# Anti-sigma factor antagonist: a nanobody interface, change by change

Our target is an anti-sigma factor antagonist from Candidatus Omnitrophota.

Target sequence: MHVAITEHSGVTVINIKGDIDINNSPEMKKFFDQVVREKRDKVLINLELVDYVDSSGLATLVEIYKKLRVYGGKLKLAKLSLKVKGLFEITKLNKLFDIVETESELYNFS

Starting nanobody, numbered sequentially along the chain: QVQLVETGGGLVQPGGSLRLSCTASGFSIRYSVLTWYRQAPGKQRELVAVIIDENSYINYTDSVRGRFTISRDNTKNMVYLQMNSLKPEDTAVYYCNVYNLESWGQGTQVTVSS

Backbone model:
């Protein structure tokens, strides 16, 4: 698993590549905690290159969502693969998260 | 030899309660997304409840919210469904499952009738 944080038009972009599971979700959480400590108000997690997420990975995503809401930060998840999208639909996480697909939606946090 | 065995079903009057159990073998449920589904005769199988873990995310289909409680015991490799205030529309065969697992158990029949 690889994580890179970039900036685009005032949006903090967390780019994740590879599977998310118990073996690497603690590392991902360190990046998420850094973003929260910095009180970033617009966060986009790019999941385009993620084909698998286990329950520890899902829990870590829910955690950053909850932590951002504490100070009014906003979270988007972008470009879910078909497998990950199916997981979000069955868990109803697609109703919790703001999930976006198109380029026009990625950076518009109005 | 992955197996899921559902138990705890039965005949109950409206307003009654049942506790369903699902024993998993051949794999550990510890890092799995766990679900309960149900299927009434002539209907499609529908999601009832999902648990990621007890501390972060549990969700229910709207018709059972507030009446059913999903839980897990990772030490015993089991998942549970507590069903309270049962209604005739809850009559179905109930199945547990693990996300991405293609194997299903036989299910356990729940019948709610007066």
């Amino acid at each position: 698993m690889h994580v890179a944080i970039t900036e685009h038009s005032g949006v903090t972009v967390i780019n994740i590549k590879g599977d998310i599971d118990i073996n690497n979700s603690p590392e991902m959480k360190k990046f998420f905690d850094q973003v929260v400590r910095e009180k970033r108000d617009k966060v986009l997690i790019n999941l385009e290159l993620v084909d698998y997420v286990d329950s520890s990975g899902l829990a870590t995503l829910v955690e950053i969502y909850k932590k951002l809401r504490v100070y009014g930060g906003k979270l988007k998840l972008a470009k879910l693969s078909l497998k990950v999208k199916g997981l979000f639909e069955i868990t109803k996480l697609n109703k919790l998260f703001d999930i976006v697909e198109t380029e026009s939606e990625l950076y518009n946090f109005s | 030899q992955v197996q899921l065995v559902e138990t705890g079903g039965g005949l109950v009057q409206p307003g009654g309660s049942l506790r369903l159990s699902c024993t998993a073998s051949g794999f550990s449920i510890r890092y799995s997304v766990l679900t309960w589904y149900r299927q009434a005769p002539g209907k499609q199988r529908e999601l009832v409840a999902v648990i990621i873990d007890e501390n972060s995310y549990i969700n229910y289909t709207d018709s059972v919210r507030g009446r059913f409680t999903i839980s897990r015991d990772n030490t015993k490799n089991m998942v549970y469904l507590q069903m309270n205030s049962l209604k005739p529309e809850d009559t179905a065969v109930y199945y547990c499952n693990v996300y991405n697992l293609e194997s299903w158990g036989q299910g356990t029949q729940v019948t709610v009738s007066s």

A model predicts each complex, and each effect comes from comparing the computed interfaces; nothing here is a laboratory measurement.

## Y57S

The first candidate carries one change, Y57S, and it is inferior by the score, by a plain margin. Position 57 sits in CDR2. In the starting design, the binder's Y57 lies against the target's T91, L93 and L96, and its side chain hydrogen-bonds to the backbone of T91 and K92. With serine there, the model no longer settles on a placement it trusts, so we have no new contacts to read. A likely reason is size: serine is too small to cover the target's leucines as tyrosine does. The starting design remains the running best.

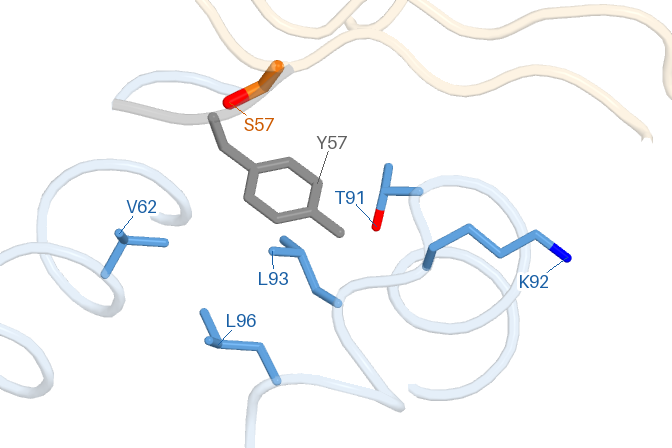
Close-up of Y57S, with the old side chain in gray, the new one in orange and target residues V62, T91, K92, L93 and L96 in blue. These views use one predicted model apiece and draw its polar contacts as dashes; the text counts only contacts that most of the models share.

## I52V + E102G

This candidate pairs I52V in CDR2 with E102G in CDR3, and computed binding goes up. It becomes the running best. The binder's I52 packs against the target's S55, L58, A59 and L93. The shorter V52 keeps S55 and L58, gives up A59 and L93, and picks up T91. Position 102 has no steady contact with the target before or after.

The neighbors shift too. Binder V50 now reaches the target's I90, Y57 reaches V62, and the N59 side chain hydrogen-bonds to the backbone of I90. Perhaps the slimmer valine lets CDR2 sit better on the helices, but the two changes arrive together, so neither can take the credit alone.

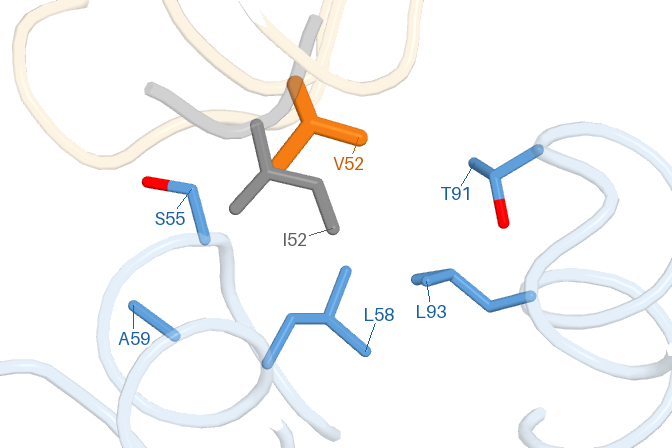
Close-up of I52V, with target residues S55, L58, A59, T91 and L93.

## V52I + Y57G + N100G

Three changes come together here: V52I and Y57G in CDR2, and N100G in CDR3. The combination is predicted to be very harmful, and the running best stands. Before the changes, the binder's V52 packs on the target's S55, L58 and T91, Y57 on V62 and L93, and N100 on K83. Afterwards the predicted placement is too uncertain to interpret. Y57G is a reasonable suspect, since glycine has no side chain to set against the nonpolar V62 and L93. Still, this candidate can't separate the three.

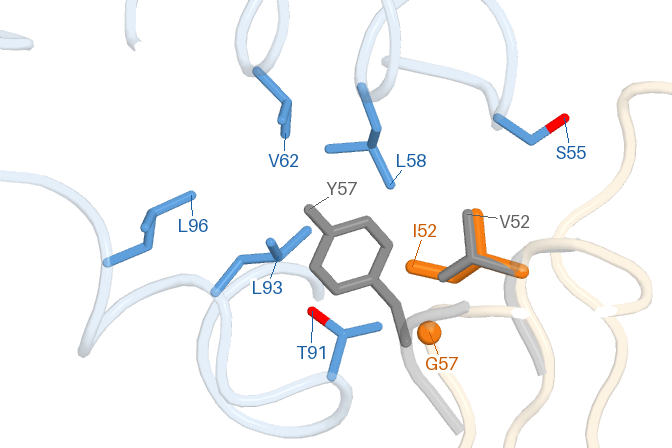
Close-up of V52I and Y57G laid onto the earlier design's pose, with target residues S55, L58, V62, T91, L93 and L96.

## Y31T + N59F + V98F

Now Y31T in CDR1, N59F in CDR2 and V98F in CDR3. Computed binding goes down a long way, so this one is not carried forward. In the running best, the binder's Y31 packs on the target's I22, while its backbone hydrogen-bonds with S55. The N59 side chain bonds to the backbone of I90 and packs on K92. V98 makes no steady contact.

The variant yields no dependable pose. One plausible cost is at position 59, where phenylalanine cannot form the side-chain hydrogen bond that asparagine makes. How the damage divides among the three changes remains open.

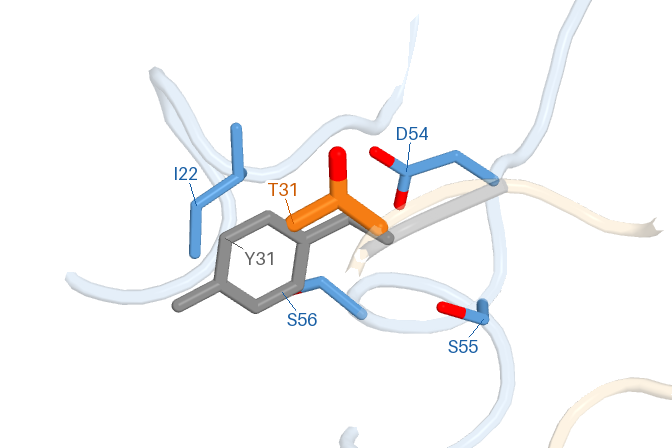
Close-up of Y31T laid onto the earlier design's pose, with target residues I22, D54, S55 and S56.

## N100G

Here is N100G by itself, and it is predicted to be helpful. The candidate is superior by a plain margin and becomes the running best. Position 100 is in CDR3, where the binder's N100 packs on the target's K83. Glycine leaves only a faint contact with that lysine, but the neighboring Y99 now packs on K83 as well.

So a side chain goes away and the computed interface improves. The likely reading is that removing bulk at 100 gives the larger aromatic next door more room against the lysine.

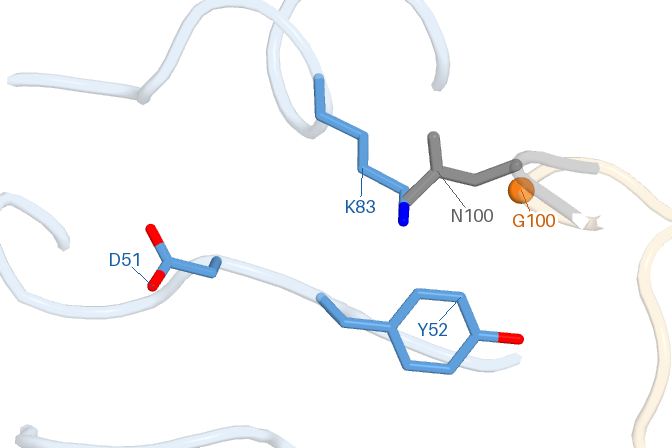
Close-up of N100G, with target residues D51, Y52 and K83.

## Y31S + V33A + Y99F

This candidate combines Y31S and V33A in CDR1 with Y99F in CDR3. By the score it is far inferior, and the running best holds its place. The binder's Y31 packs on the target's I22 and bonds to S55 through its backbone; V33 packs on S55 and L87. Y99 packs on K83, G86, L87 and I90, and its side chain hydrogen-bonds to the backbone of K83 and L87.

No trustworthy arrangement comes back for the variant. V33A probably costs something, because alanine offers less nonpolar surface to L87. But three contact residues change at once, and the share of each is unknown.

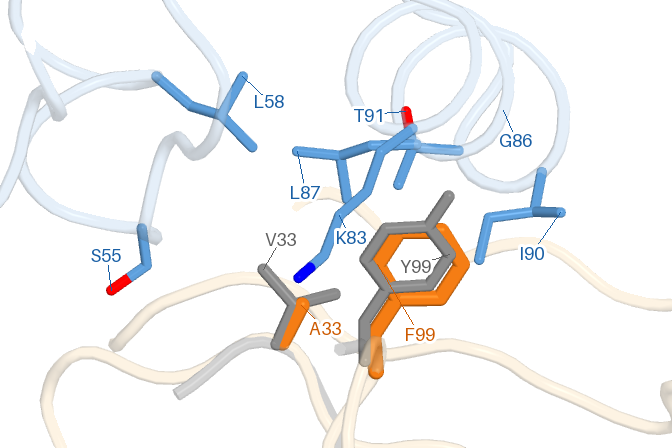
Close-up of V33A and Y99F laid onto the earlier design's pose, with target residues S55, L58, K83, G86, L87, I90 and T91.

## S32R

One change again, S32R in CDR1, and it is predicted to be very harmful. The running best is unchanged. What makes this interesting is how little the binder's S32 does beforehand: it only grazes the target's S55. Arginine is much longer and carries a positive charge, yet the model gives no reliable position for the complex, so we can't see where that side chain would go. The contacts don't explain the size of this drop.

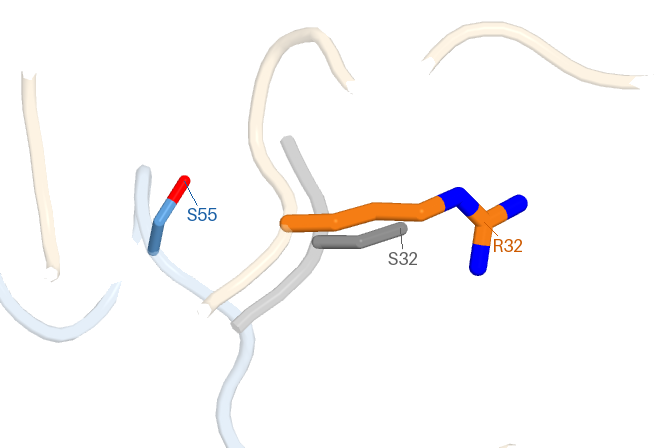
Close-up of S32R, with target residue S55.

## V33I + V52I + Y57L

Three nonpolar replacements make up this candidate: V33I in CDR1, with V52I and Y57L in CDR2. Computed binding goes down sharply, and the running best stays. The binder's V33 packs on the target's S55 and L87, V52 on S55, L58 and T91, and Y57 on V62 and L93.

With the variant's pose left unresolved, the old contacts are all we have. Leucine at 57 is nonpolar but lacks the broad aromatic ring, which may matter against V62 and L93. That is a suspicion only, because both isoleucines change the packing at the same time.

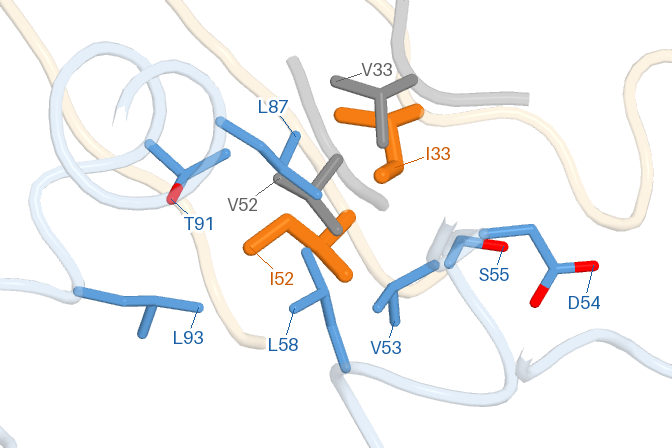
Close-up of V33I and V52I, with target residues V53, D54, S55, L58, L87, T91 and L93.

## R30E + V33I + Y57G

R30E and V33I, both in CDR1, join Y57G in CDR2. This set is far inferior by the score and is set aside. The binder's R30 has only a passing contact with the target's S55, while V33 packs on S55 and L87, and Y57 on V62 and L93.

The prediction loses its grip on how the two proteins fit. R30E reverses a charge, but at a residue with little contact to lose. The emptied position 57 looks the more likely problem, though nothing in this candidate isolates it.

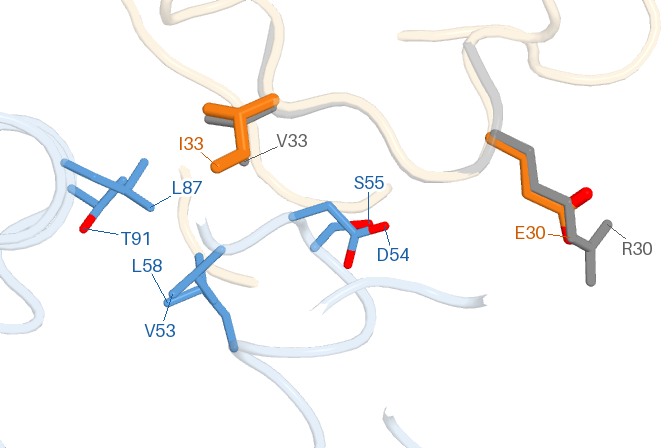
Close-up of R30E and V33I laid onto the earlier design's pose, with target residues V53, D54, S55, L58, L87 and T91.

## Y57G

Now Y57G alone. It is predicted to be very harmful, and the running best is kept. This is the isolating case: in CDR2, the binder's Y57 packs on the target's V62 and L93, and glycine takes that whole side chain away. No firm pose survives.

The probable cause is the lost aromatic cover over two nonpolar residues. This also sheds light on the two earlier sets containing Y57G. The glycine is enough by itself to bring a large predicted loss, although their other changes may still contribute.

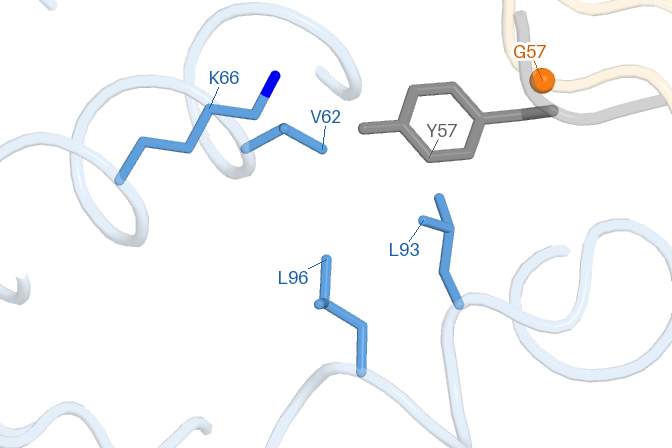
Close-up of Y57G, with target residues V62, K66, L93 and L96.

## R30K + Y31R

Two neighbors in CDR1 change here, R30K and Y31R, and computed binding goes down by a large amount. The running best carries on. R30K keeps the positive charge at a residue that only brushes the target's S55. Y31R is the bigger swap, because the binder's Y31 packs on the target's I22 while its backbone bonds to S55.

The model can't commit to a pose for the variant. A charged arginine is likely a poor stand-in for an aromatic ring beside nonpolar I22, but the pair is not separated.

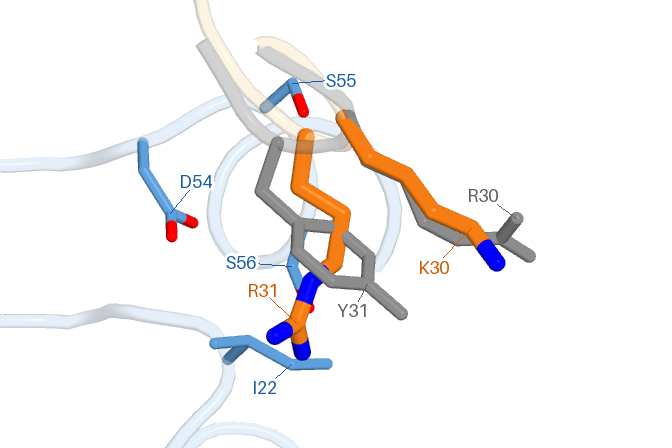
Close-up of R30K and Y31R laid onto the earlier design's pose, with target residues I22, D54, S55 and S56.

## Y31R + S32E + Y57W

This candidate has Y31R and S32E in CDR1, plus Y57W in CDR2. It is predicted to be very harmful, so nothing moves forward. In the running best, the binder's Y31 packs on the target's I22, S32 just meets S55, and Y57 packs on V62 and L93.

The complex can't be placed with any assurance. Tryptophan keeps an aromatic at 57, so the trouble may lie with the charges brought into CDR1. Equally, the larger ring may not fit. The contacts don't decide between them.

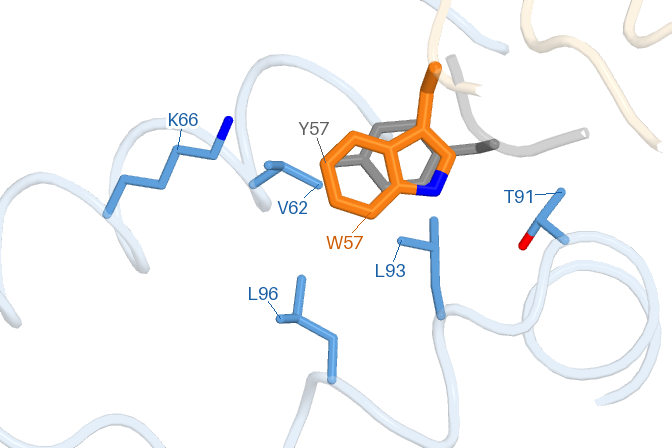
Close-up of Y57W, with target residues V62, K66, T91, L93 and L96.

## Y99G + G100S

Two adjacent CDR3 changes, Y99G and G100S, leave this candidate far inferior by the score. The running best remains. The binder's Y99 is a busy residue: it packs on the target's K83, G86, L87 and I90, and its side chain hydrogen-bonds to the backbone of K83 and L87. G100 only skims K83.

No usable pose emerges. Glycine at 99 removes all of that side-chain contact, which probably accounts for much of the predicted loss. Serine at 100 also puts a side chain back where there was none, and its effect can't be split off.

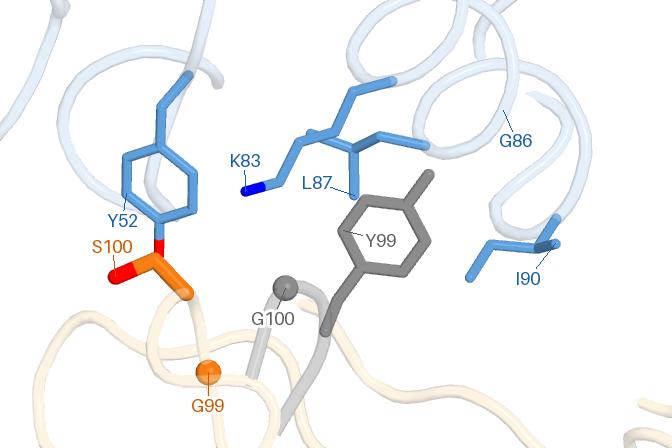
Close-up of Y99G and G100S laid onto the earlier design's pose, with target residues Y52, K83, G86, L87 and I90.

## Y31R + S32N + Y99Q

Y31R and S32N in CDR1 come with Y99Q in CDR3. Computed binding goes down steeply, and the running best is untouched. Two anchors change together: the binder's Y31, packed on the target's I22, and Y99, packed on K83, G86, L87 and I90. S32 has only a slight contact with S55.

The variant's position is left in doubt. Glutamine can still hydrogen-bond, but it is not aromatic and offers less nonpolar surface to L87 and I90, a likely weakness. No single change can be blamed.

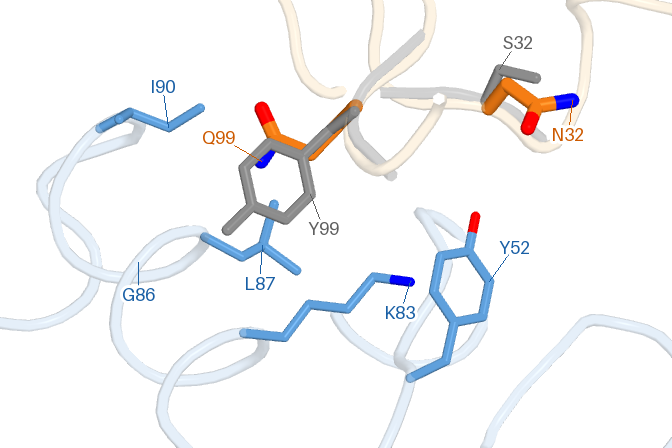
Close-up of S32N and Y99Q laid onto the earlier design's pose, with target residues Y52, K83, G86, L87 and I90.

## S32R + V33I + Y99W

S32R and V33I in CDR1 are combined with Y99W in CDR3. This candidate is superior by the score, by a plain margin, and becomes the running best. The binder's R32 lightly touches the target's Y52 and S55. I33 keeps S55 and L87 and adds D54 and L58. W99 packs on Y52, K83 and L87, giving up the tyrosine's hydrogen bonds and its packing on G86 and I90.

Larger nonpolar and aromatic surfaces probably make up for those lost bonds. S32R alone was harmful in the previous background, so its effect depends on its company. The gain belongs to the trio.

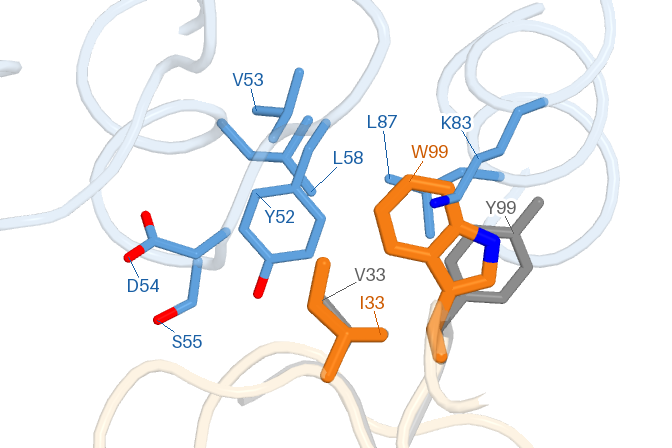
Close-up of V33I and Y99W, with target residues Y52, V53, D54, S55, L58, K83 and L87.

## I33L + V52S + W99M

This set takes I33L in CDR1, V52S in CDR2 and W99M in CDR3. It is predicted to be very harmful, and the running best stays where it is. All three positions are in contact: the binder's I33 with the target's D54, S55, L58 and L87, V52 with S55, L58 and T91, and W99 with Y52, K83 and L87.

The resulting pose can't be relied on. V52S is a likely contributor, since it puts a small polar group against nonpolar L58. The other two swaps alter shape as well, and the candidate doesn't rank them.

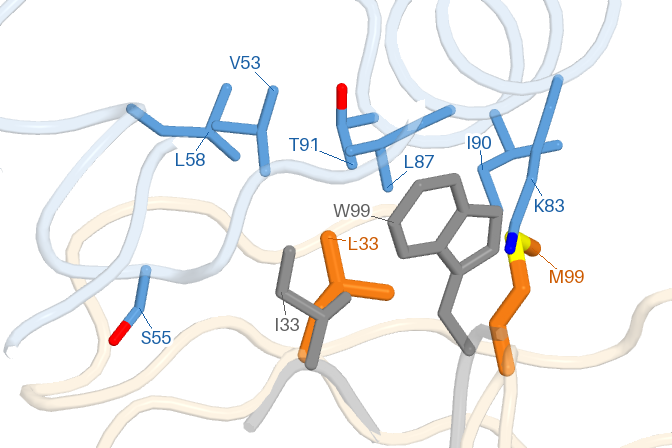
Close-up of I33L and W99M laid onto the earlier design's pose, with target residues V53, S55, L58, K83, L87, I90 and T91.

## I33V + V52N + Y57V

I33V in CDR1 meets V52N and Y57V in CDR2, and computed binding goes down heavily. The running best continues. I33V restores the residue that was there before. The binder's V52 packs on the target's S55, L58 and T91, and Y57 on V62 and L93.

The model finds no convincing arrangement. Here the polar asparagine beside L58 and the loss of the aromatic at 57 are both plausible causes, and they can't be told apart.

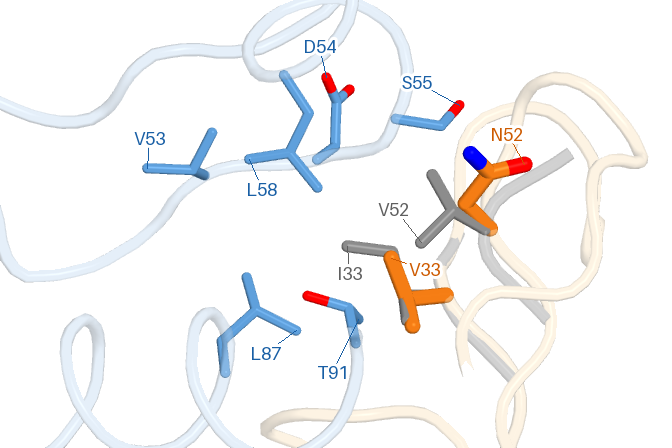
Close-up of I33V and V52N laid onto the earlier design's pose, with target residues V53, D54, S55, L58, L87 and T91.

## Y31S

Y31S now stands alone in CDR1. It is inferior by the score, plainly but not drastically, and the running best is retained. This time the pose can be read. The binder's S31 still packs on the target's I22, still makes both backbone hydrogen bonds to S55, and even gains a hydrogen bond to D54.

So the contact list looks no poorer, yet the prediction is worse. The likely difference is the amount of surface: serine covers much less of the target than tyrosine.

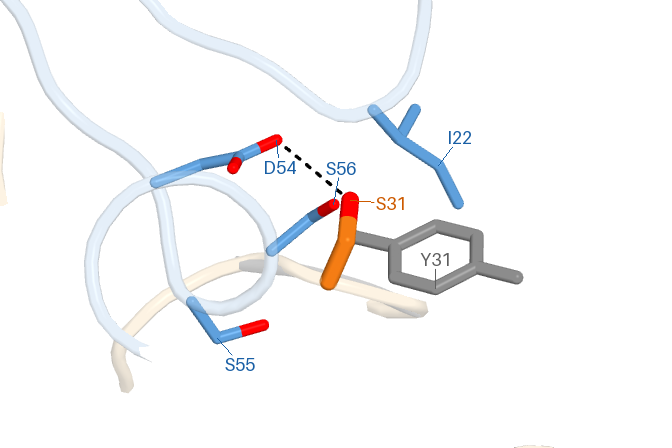
Close-up of Y31S, with target residues I22, D54, S55 and S56.

## Y31Q + N59H + W99L

This candidate joins Y31Q in CDR1, N59H in CDR2 and W99L in CDR3. It is predicted to be very harmful, and the running best is not replaced. The binder's Y31 packs on the target's I22. The N59 side chain bonds to the backbone of I90 and packs on T91 and K92, while W99 packs on Y52, K83 and L87.

Once more the placement is too uncertain to describe. Leucine is nonpolar, but it lacks tryptophan's broad ring, a probable loss against Y52 and K83. Changes at three contact positions leave the blame shared.

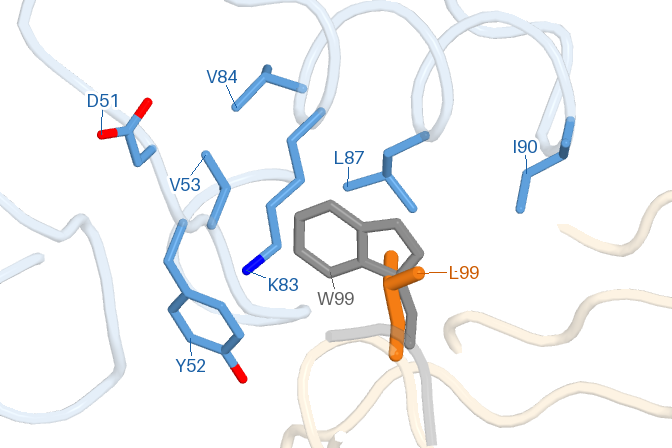
Close-up of W99L laid onto the earlier design's pose, with target residues D51, Y52, V53, K83, V84, L87 and I90.

## The overall best

The overall best is the candidate that brought in S32R + V33I + Y99W, on top of I52V + E102G and N100G. Against the starting design, its computed binding is far superior, and the model is confident of the interface.

Overall best sequence: QVQLVETGGGLVQPGGSLRLSCTASGFSIRYRILTWYRQAPGKQRELVAVIVDENSYINYTDSVRGRFTISRDNTKNMVYLQMNSLKPEDTAVYYCNVWGLGSWGQGTQVTVSS

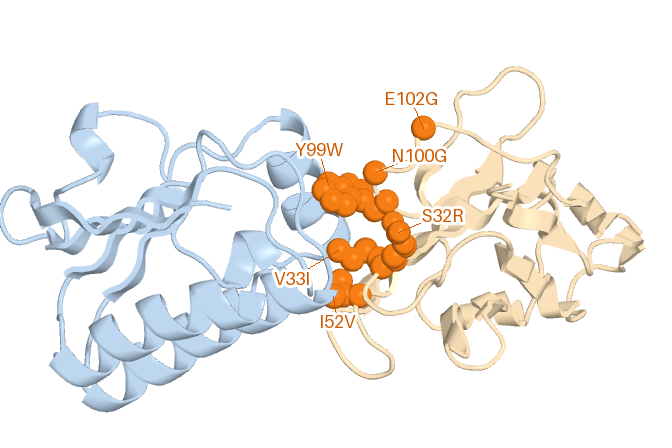
The whole final complex, with the target in pale blue, the binder in pale orange and the side chains that differ from the start as orange spheres.

## What this target wants from a binder

The predictions favor a binder that lays nonpolar and aromatic side chains over the target's helices, around L58, V62, L87, I90, T91 and L93, with hydrogen bonds at the edges.

Position 57 gives the clearest lesson: keep tyrosine. Serine and glycine are each predicted to be harmful alone. Leucine, valine and tryptophan appear only in losing combinations, so their own effects are less certain.

At 31, tyrosine is again favored. Serine alone keeps the backbone bonds to the target's S55 and still does worse. Threonine, arginine and glutamine fail only in company.

Positions 33 and 52 face nonpolar ground and appear to want compact nonpolar side chains: isoleucine at 33 and valine at 52 in the best design. Avoiding polar residues at 52 is sensible, though serine and asparagine were never tested there alone.

At 99, a large aromatic suits the target's Y52, K83 and L87. Tyrosine works and tryptophan sits in the best design, but phenylalanine fell within a losing set, so being aromatic may not be enough. Next to it, glycine at 100 is favored over asparagine on its own evidence.

Asparagine at 59 is worth keeping for its bond to the backbone of I90, with the caution that its replacements never came alone. Arginine at 32 is conditional: harmful by itself in one background, part of a gain in another. A change is best judged in the design that will carry it.